# A minibinder against Protein C10, change by change

The target was Protein C10 from Entelegynae.

Target sequence: MSVSPTSILSVERAKASLRDIIAALSLPDHAARITEAKNNAGNDMMMYMQLVFPLATQIQQDVIQNYGFPADREGLLEFTRIIKMLAKENEEIAQMDEDLRSLLIPSMVLPYPQTTSN

Starting binder sequence: MSKEELKKLIEEAEFLLIMFIRYFPPPHHHHHHHSKEEVKAMFKFIKEFEKYIEELKKELKEME

Predicted starting complex, target first:
Amino acid sequence: MSVSPTSILSVERAKASLRDIIAALSLPDHAARITEAKNNAGNDMMMYMQLVFPLATQIQQDVIQNYGFPADREGLLEFTRIIKMLAKENEEIAQMDEDLRSLLIPSMVLPYPQTTSN
Amino acid sequence: MSKEELKKLIEEAEFLLIMFIRYFPPPHHHHHHHSKEEVKAMFKFIKEFEKYIEELKKELKEME
Repeated sequence: MSVSPTSILSVERAKASLRDIIAALSLPDHAARITEAKNNAGNDMMMYMQLVFPLATQIQQDVIQNYGFPADREGLLEFTRIIKMLAKENEEIAQMDEDLRSLLIPSMVLPYPQTTSN
Repeated sequence: MSKEELKKLIEEAEFLLIMFIRYFPPPHHHHHHHSKEEVKAMFKFIKEFEKYIEELKKELKEME
């Protein structure tokens, strides 16, 4: 059943959830695990998808349960769908989603990854 | 790897690809953040990861 995205997740809760996800990715224990995985993946995007991306998606799953979504794959897929729909109508959500994307998806064009955090 | 472990790996790989694609930016994004080369690399990677999943499914089929 498809309903208006704001009836499932308000704009203010969408912003809060995105801030919480970005903050969670920066928590010391999470950041250390992600950095270790990134080092193990190197510049290999296949390894990144297998070592790094699952950690990041698990962190997102843990956060979205505070916003009414199951802490599982289906919950994160629904959350992401709603965020993308809200981003079409709200520039601040679009920018926050872009910020999250840049934390999750490394640049593939440069000779080597340009990581400056952690 | 057991048959059950391979099934779980395929499910995880498919989920991760869907999540990756959902972060793929729309065409004509105002912020000028994605060069032509970056977009080409992203499409190339999506195809490579799809092929990886196809190979896993083929391996599973050979176990059946």

All structures and outcomes described here were predicted by computer, and none was measured in an experiment.

## Round 1

The binder changes p.His29Glu and p.Phe45Trp made the modelled interaction weaker than in the starting design. Binder His29, in the loop, had no steady target contact, whereas Phe45, in helix 2, lay against target Met45, Met46 and Met49. A larger indole may have fitted poorly among these methionines, but the variant could not be placed reliably, and neither change was tested alone.

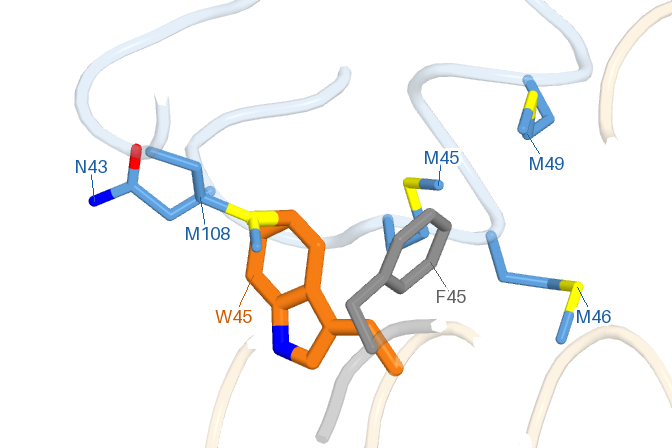
The site of p.Phe45Trp, with the old side chain in gray, the new one in orange and target residues, including Met45, Met46 and Met49, in blue. Each close-up shows one of several predicted models, with close polar atoms joined by dashes; a bond that most other predictions lack is treated as absent in the text.

## Round 2

With p.Glu12Ile, p.Leu17Val and p.Ala41Leu, the binder greatly underperformed the starting design in silico. Binder Glu12, in helix 1, had formed a salt bridge with target Arg73, while Leu17 only grazed target Met49 and Ala41 had no steady partner. Isoleucine offers arginine no polar pairing, a plausible cost, although the variant's uncertain position left the cause open.

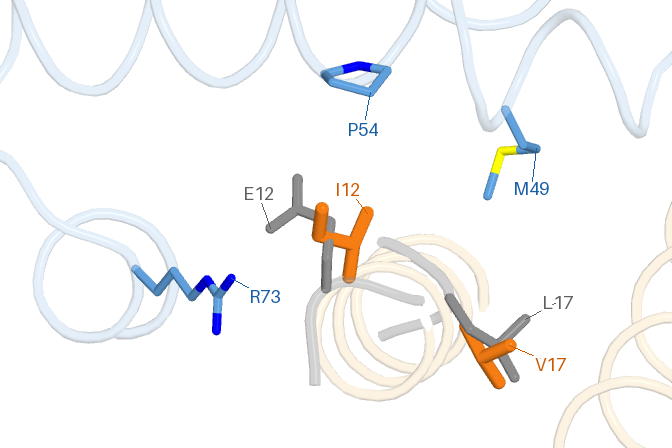
The changes p.Glu12Ile and p.Leu17Val, overlaid on the earlier design's pose, with target Met49, Pro54 and Arg73.

## Round 3

The single loop change p.His34Tyr left the modelled interaction essentially unchanged. Where histidine had made no lasting contact, tyrosine rested against target Glu98 and Arg101 and hydrogen-bonded to the arginine. Binder Phe20 also reached target Met108. These extra contacts brought no clear benefit, and the starting design remained the running best.

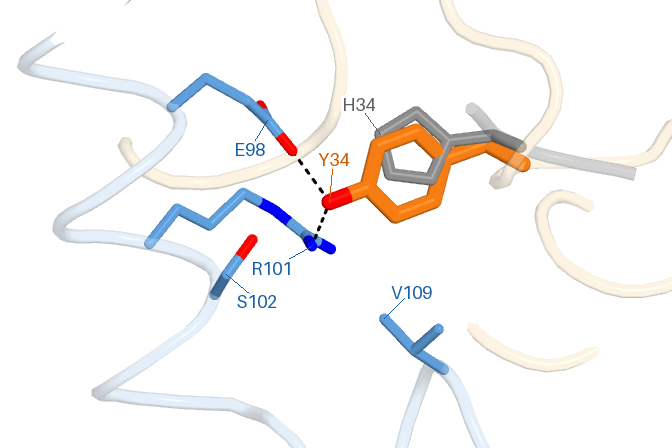
The change p.His34Tyr with target Glu98, Arg101, Ser102 and Val109.

## Round 4

Pairing p.Met19Tyr with p.Tyr52Phe weakened the modelled interaction. Binder Met19, in helix 1, had nestled among target Phe53, Leu76, Leu77 and Thr80. In helix 2, binder Tyr52 had touched target Met46 and hydrogen-bonded to Gln50. No dependable pose emerged, so either a rigid ring in place of flexible methionine or the loss of the Tyr52 hydroxyl could have been responsible.

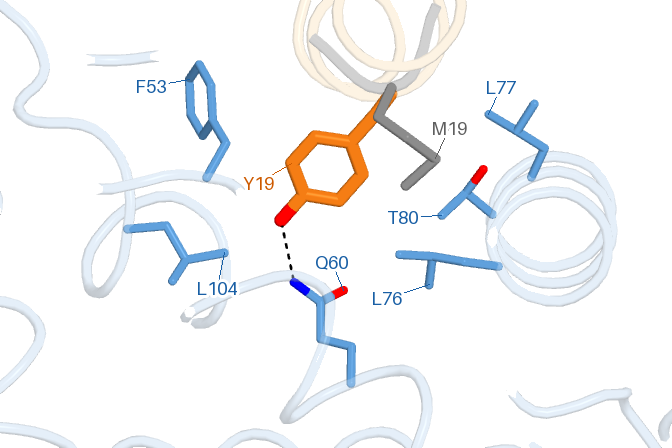
The change p.Met19Tyr among target Phe53, Gln60, Leu76, Leu77, Thr80 and Leu104.

## Round 5

The modelled interaction became far weaker after p.Leu16Tyr, p.Ala41Val and p.Tyr52Asn. Binder Leu16, in helix 1, had sat against target Met49, Phe53 and Pro54, a nonpolar patch that tyrosine might crowd. Asparagine at binder position 52 was perhaps too short to reach target Met46 and Gln50. Both ideas remained inferences, as the complex was not predicted with confidence.

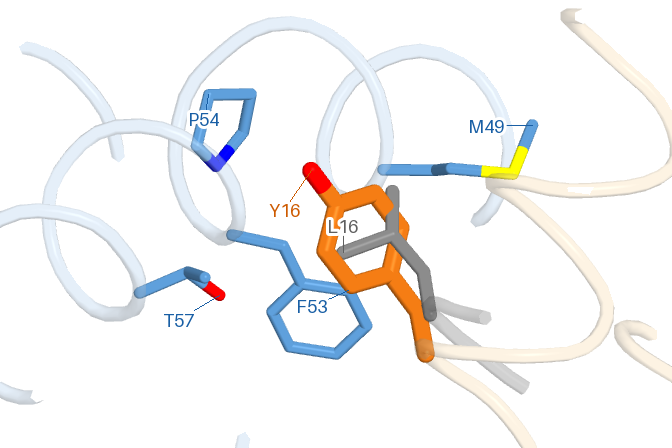
The change p.Leu16Tyr beside target Met49, Phe53, Pro54 and Thr57.

## Round 6

A variant carrying p.Leu17His, p.Phe45Val and p.Tyr52Ile underperformed in silico by a wide margin. It exchanged the helix 2 rings at positions 45 and 52 for smaller, β-branched side chains, which are less suited to helices and would probably cover less of the target's methionines. It also put a polar histidine near target Met49. With no trustworthy pose, the contacts could not distinguish these possibilities.

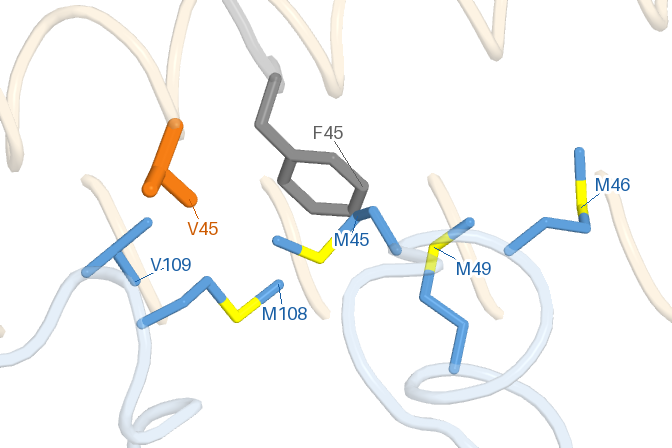
The change p.Phe45Val with target Met45, Met46, Met49, Met108 and Val109.

## Round 7

Together, p.Arg22Leu, p.Phe24Thr and p.His34Tyr made the modelled interaction stronger. Binder Arg22, in helix 1, had leaned on target Leu77 and Thr80 and hydrogen-bonded to the Leu77 backbone. Leucine instead lay against target Thr80 and Arg81, keeping a backbone hydrogen bond to Lys84. Removing a positive charge beside those basic residues may have helped.

In the binder loop, position 24 had no steady contact before or after, Tyr34 met target Arg101, and His33 reached target Glu98. Binder Tyr23 gained contact with target Thr80 but lost its hydrogen bond to Gln60. Because p.His34Tyr alone had been neutral, the gain seemed to need at least one of its companions. All three were carried forward in the new running best.

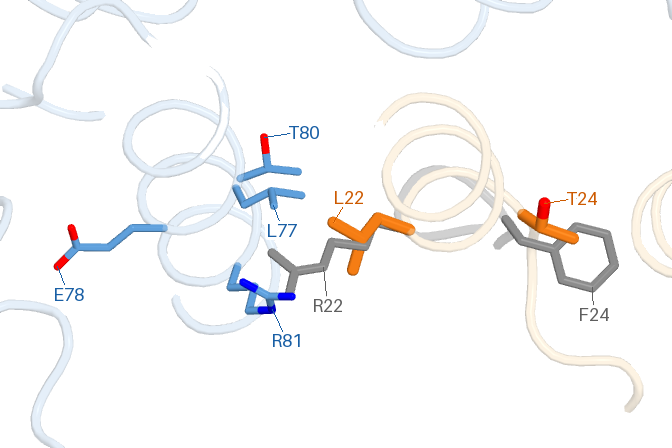
The changes p.Arg22Leu and p.Phe24Thr with target Leu77, Glu78, Thr80 and Arg81.

## Round 8

Adding p.Glu38Phe, p.Lys44Arg and p.Phe49Pro to helix 2 left the modelled interaction much weaker. Binder Glu38 had hydrogen-bonded to target Ser107, Lys44 had no steady partner, and Phe49 had covered target Met46 and Met49. Proline removes that ring and tends to disrupt helices, making it a likely suspect, but it was not tested alone and the variant's placement was unreliable.

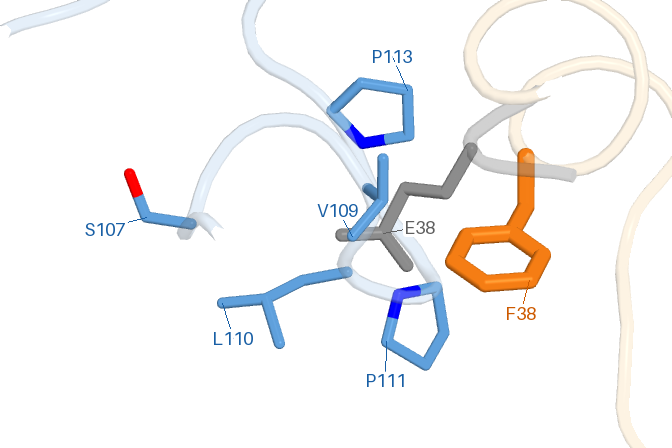
The change p.Glu38Phe near target Ser107, Val109, Leu110, Pro111 and Pro113.

## Round 9

The helix 1 combination p.Glu11Trp, p.Phe15Ile and p.Phe20Met severely underperformed the running best in silico. Binder Glu11 had made a salt bridge with target Arg73. Binder Phe15 had lain across target Thr57, Arg73 and Leu77, and binder Phe20 against target Met45, Met49 and Ile105. Losing the charge and both phenyl rings may have loosened this face, though no firm pose was available to confirm it.

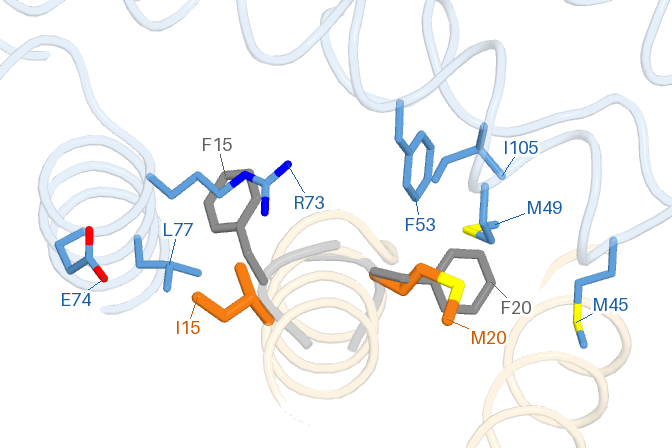
The changes p.Phe20Met and p.Phe15Ile with target residues including Met45, Met49, Arg73, Leu77 and Ile105.

## Round 10

With p.Thr24Trp and p.Phe45Gln, the modelled interaction got far weaker. Binder Thr24 had no steady contact to lose, whereas Phe45 had faced target Met45, Met46 and Met49. A polar amide probably suited that greasy surface poorly. The new contacts could not be established, however, and a cost from the bulky loop tryptophan remained possible.

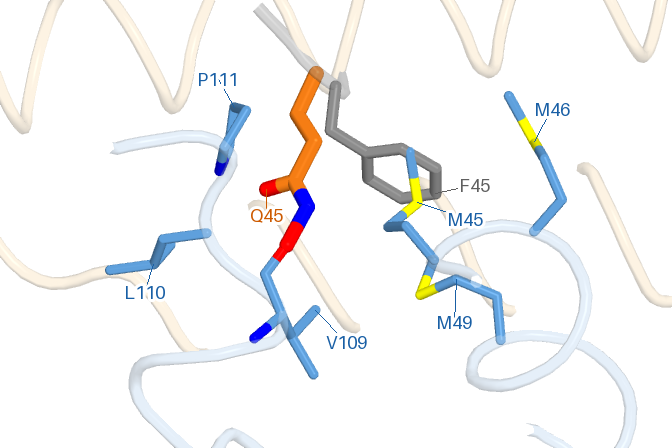
The change p.Phe45Gln with target residues including Met45, Met46 and Met49.

## Round 11

On its own, p.Phe20Leu underperformed in silico. Leucine kept contact with target Met49 and Ile105 but no longer reached Met45, and binder Glu12 stopped packing against target Arg73. Hydrophobic character alone therefore seemed insufficient at this helix 1 position, where the broader phenyl ring spanned more of the patch.

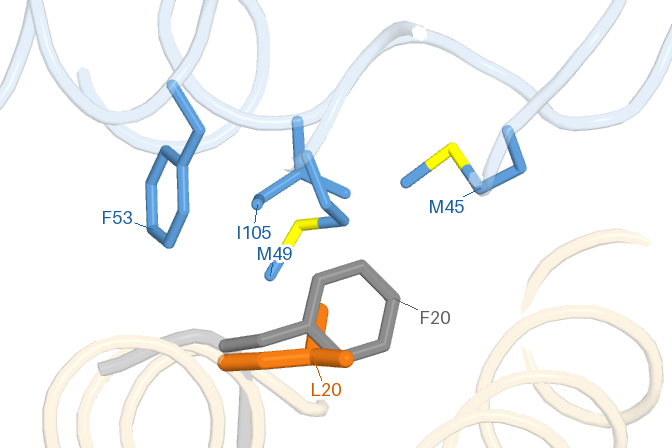
The change p.Phe20Leu among target Met45, Met49, Phe53 and Ile105.

## Round 12

The set p.Met19Tyr, p.Thr24Glu and p.Phe49Ser sharply weakened the modelled interaction. Binder Tyr19 reached target Leu104 and hydrogen-bonded to Gln60, but gave up Phe53. Binder Ser49 retained target Met49 while losing Met46, and binder Glu24 found no steady partner. Packing was also lost between binder Phe20 and target Met49, and between binder Glu12 and target Arg73. The new hydrogen bond apparently could not offset the thinner hydrophobic cover.

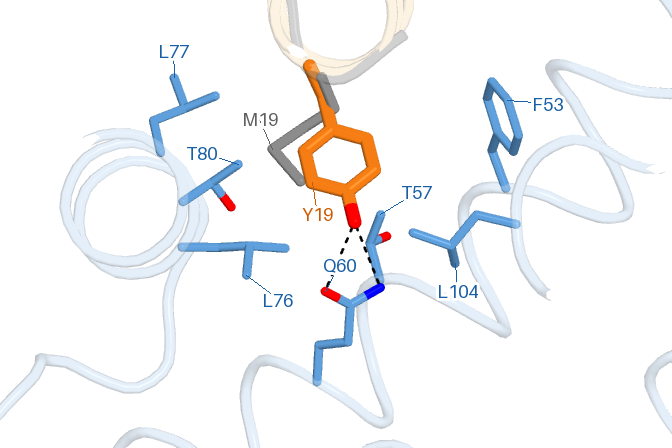
The change p.Met19Tyr with target residues including Phe53, Thr57, Gln60 and Leu104.

## Round 13

The binder with p.Glu12Gln outperformed the running best in silico. Glutamine still lay against target Arg73, with a hydrogen bond replacing the salt bridge. A neutral amide may have preserved the polar pairing at a lower cost of shedding water, particularly as neighbouring binder Glu11 already offered a negative charge. The change was kept.

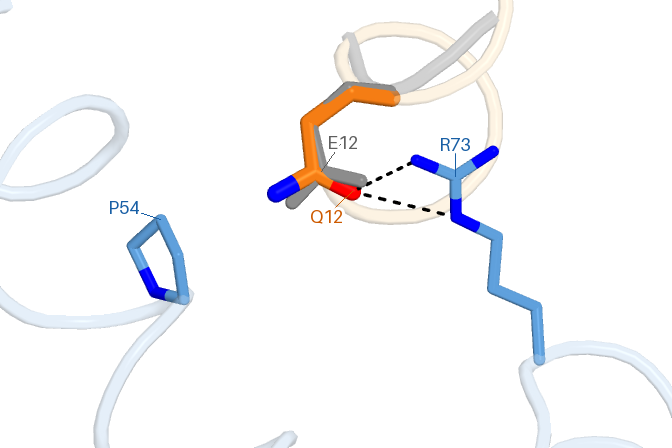
The change p.Glu12Gln beside target Pro54 and Arg73.

## Round 14

After p.Glu38Ile, the modelled interaction got weaker. This helix 2 position switched from target Val109 to Leu110. Binder Ala41, Met42 and Phe45 all lost target Met108, with Ala41 now meeting target Pro111 and Met42 meeting target Leu110. The helix and the target loop seemed to have shifted relative to each other, and the new contacts may have been a poor exchange for Met108.

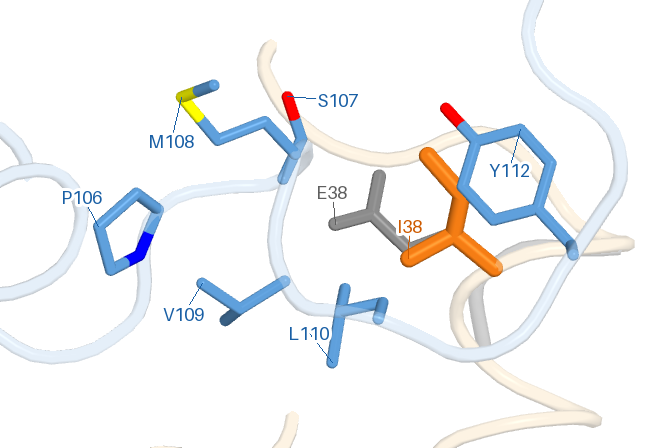
The change p.Glu38Ile with target residues including Met108, Val109 and Leu110.

## Round 15

The change p.Ile18Trp performed on a par with the running best in silico. Isoleucine, in helix 1, had rested on target Leu77, which the larger tryptophan merely brushed. That contact thus appeared to contribute little, and tryptophan was not retained.

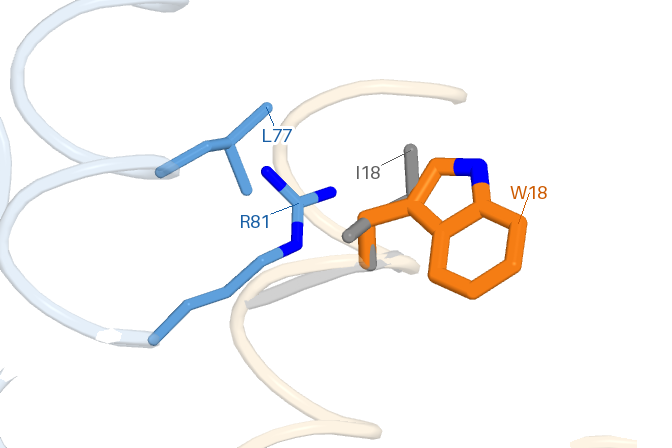
The change p.Ile18Trp near target Leu77 and Arg81.

## Round 16

Combining p.Ile18Ala with p.Met42His strengthened the modelled interaction. Binder Ala18 scarcely reached target Leu77. In helix 2, binder Met42 had touched target Arg101 and Met108; histidine kept the Met108 contact and hydrogen-bonded to Arg101. In the binder loop, Pro25 gained contact with target Arg101, while His30 and His31 formed hydrogen bonds to target Glu91.

A ring able both to pack and to hydrogen-bond may have suited this mixed surface, although alanine's preference for helices could also have helped. Both changes entered the running best, their separate contributions unknown.

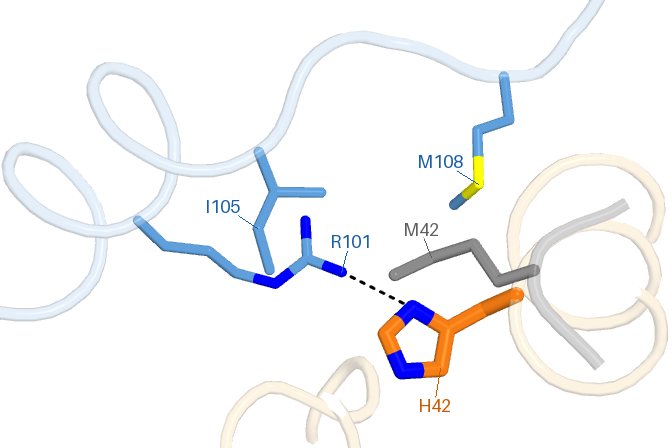
The change p.Met42His with target Arg101, Ile105 and Met108.

## Round 17

A variant with p.Met19Tyr, p.Ala41Val and p.Glu48Met underperformed in silico. Binder Tyr19 added target Thr57, Leu104 and a hydrogen bond to Gln60, but lost Thr80. Binder Val41 kept target Met108, and binder Met48 newly touched target Met46.

Elsewhere, binder Phe20, Leu22 and Tyr52 gained contacts, but Pro25 lost its packing on target Arg101, and binder His42 and His30 lost their hydrogen bonds to target Arg101 and Glu91, respectively. Accommodating tyrosine may have disturbed the wider fit. Every variant containing it underperformed, though always alongside other changes.

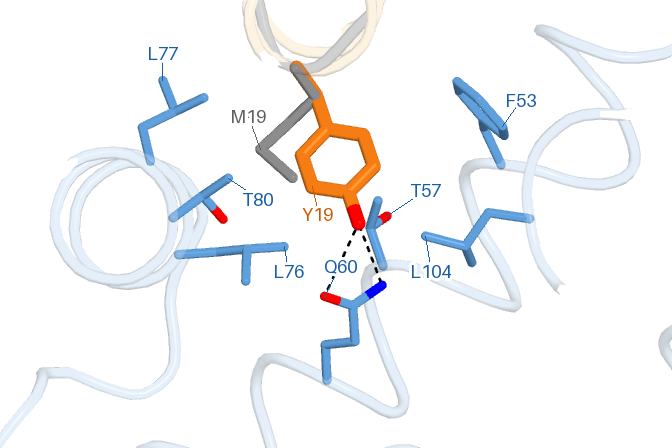
The change p.Met19Tyr with target residues including Phe53, Gln60, Thr80 and Leu104.

## The resulting design

The overall best came from round 16 and far outperformed the starting design in silico, with a confidently predicted interface. It carried p.Glu12Gln, p.Ile18Ala, p.Arg22Leu, p.Phe24Thr, p.His34Tyr and p.Met42His.

Final binder sequence: MSKEELKKLIEQAEFLLAMFILYTPPPHHHHHHYSKEEVKAHFKFIKEFEKYIEELKKELKEME

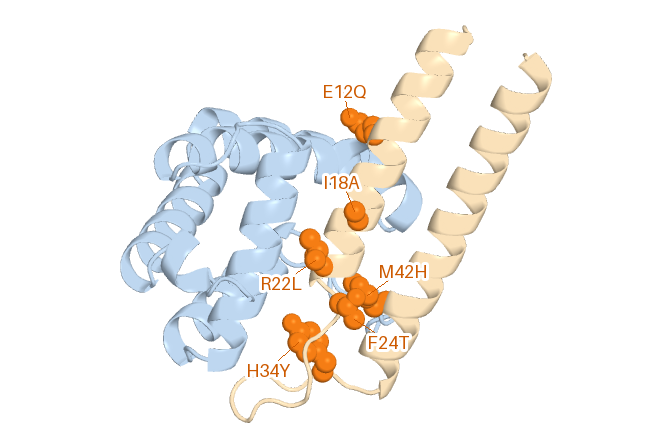
The whole final complex, with the target in pale blue, the binder in pale orange and side chains that differ from the start as orange spheres.

## What the target wants from a binder

The predictions favoured a broad hydrophobic face across both helices. Binder Phe15, Leu16 and a flexible Met19 covered the region around target Phe53 and Leu77. Aromatic rings at binder positions 20, 45, 49 and 52 covered the patch formed by target Met45, Met46 and Met49, with the clearest evidence for Phe20. Binder Tyr23, never varied, reached from target Thr80 to Ile105.

Around this core, the favoured design paired neutral Gln12 with target Arg73 and set uncharged Leu22 beside target Arg81. Its polar rings, Tyr34 and His42, met target Arg101, and its loop histidines bonded to target Glu91. Of these, only Gln12 was shown to help on its own. Binder position 18 tolerated both small and large side chains.

The predictions disfavoured leucine at binder position 20 and isoleucine at 38, where helix 2 contacts with target Met108 were lost. On the less direct evidence of combined changes, they also argued against tyrosine at binder positions 16 or 19, proline within helix 2, and replacing the rings at 15, 45, 49 or 52. Added contacts alone did not guarantee a stronger modelled interaction.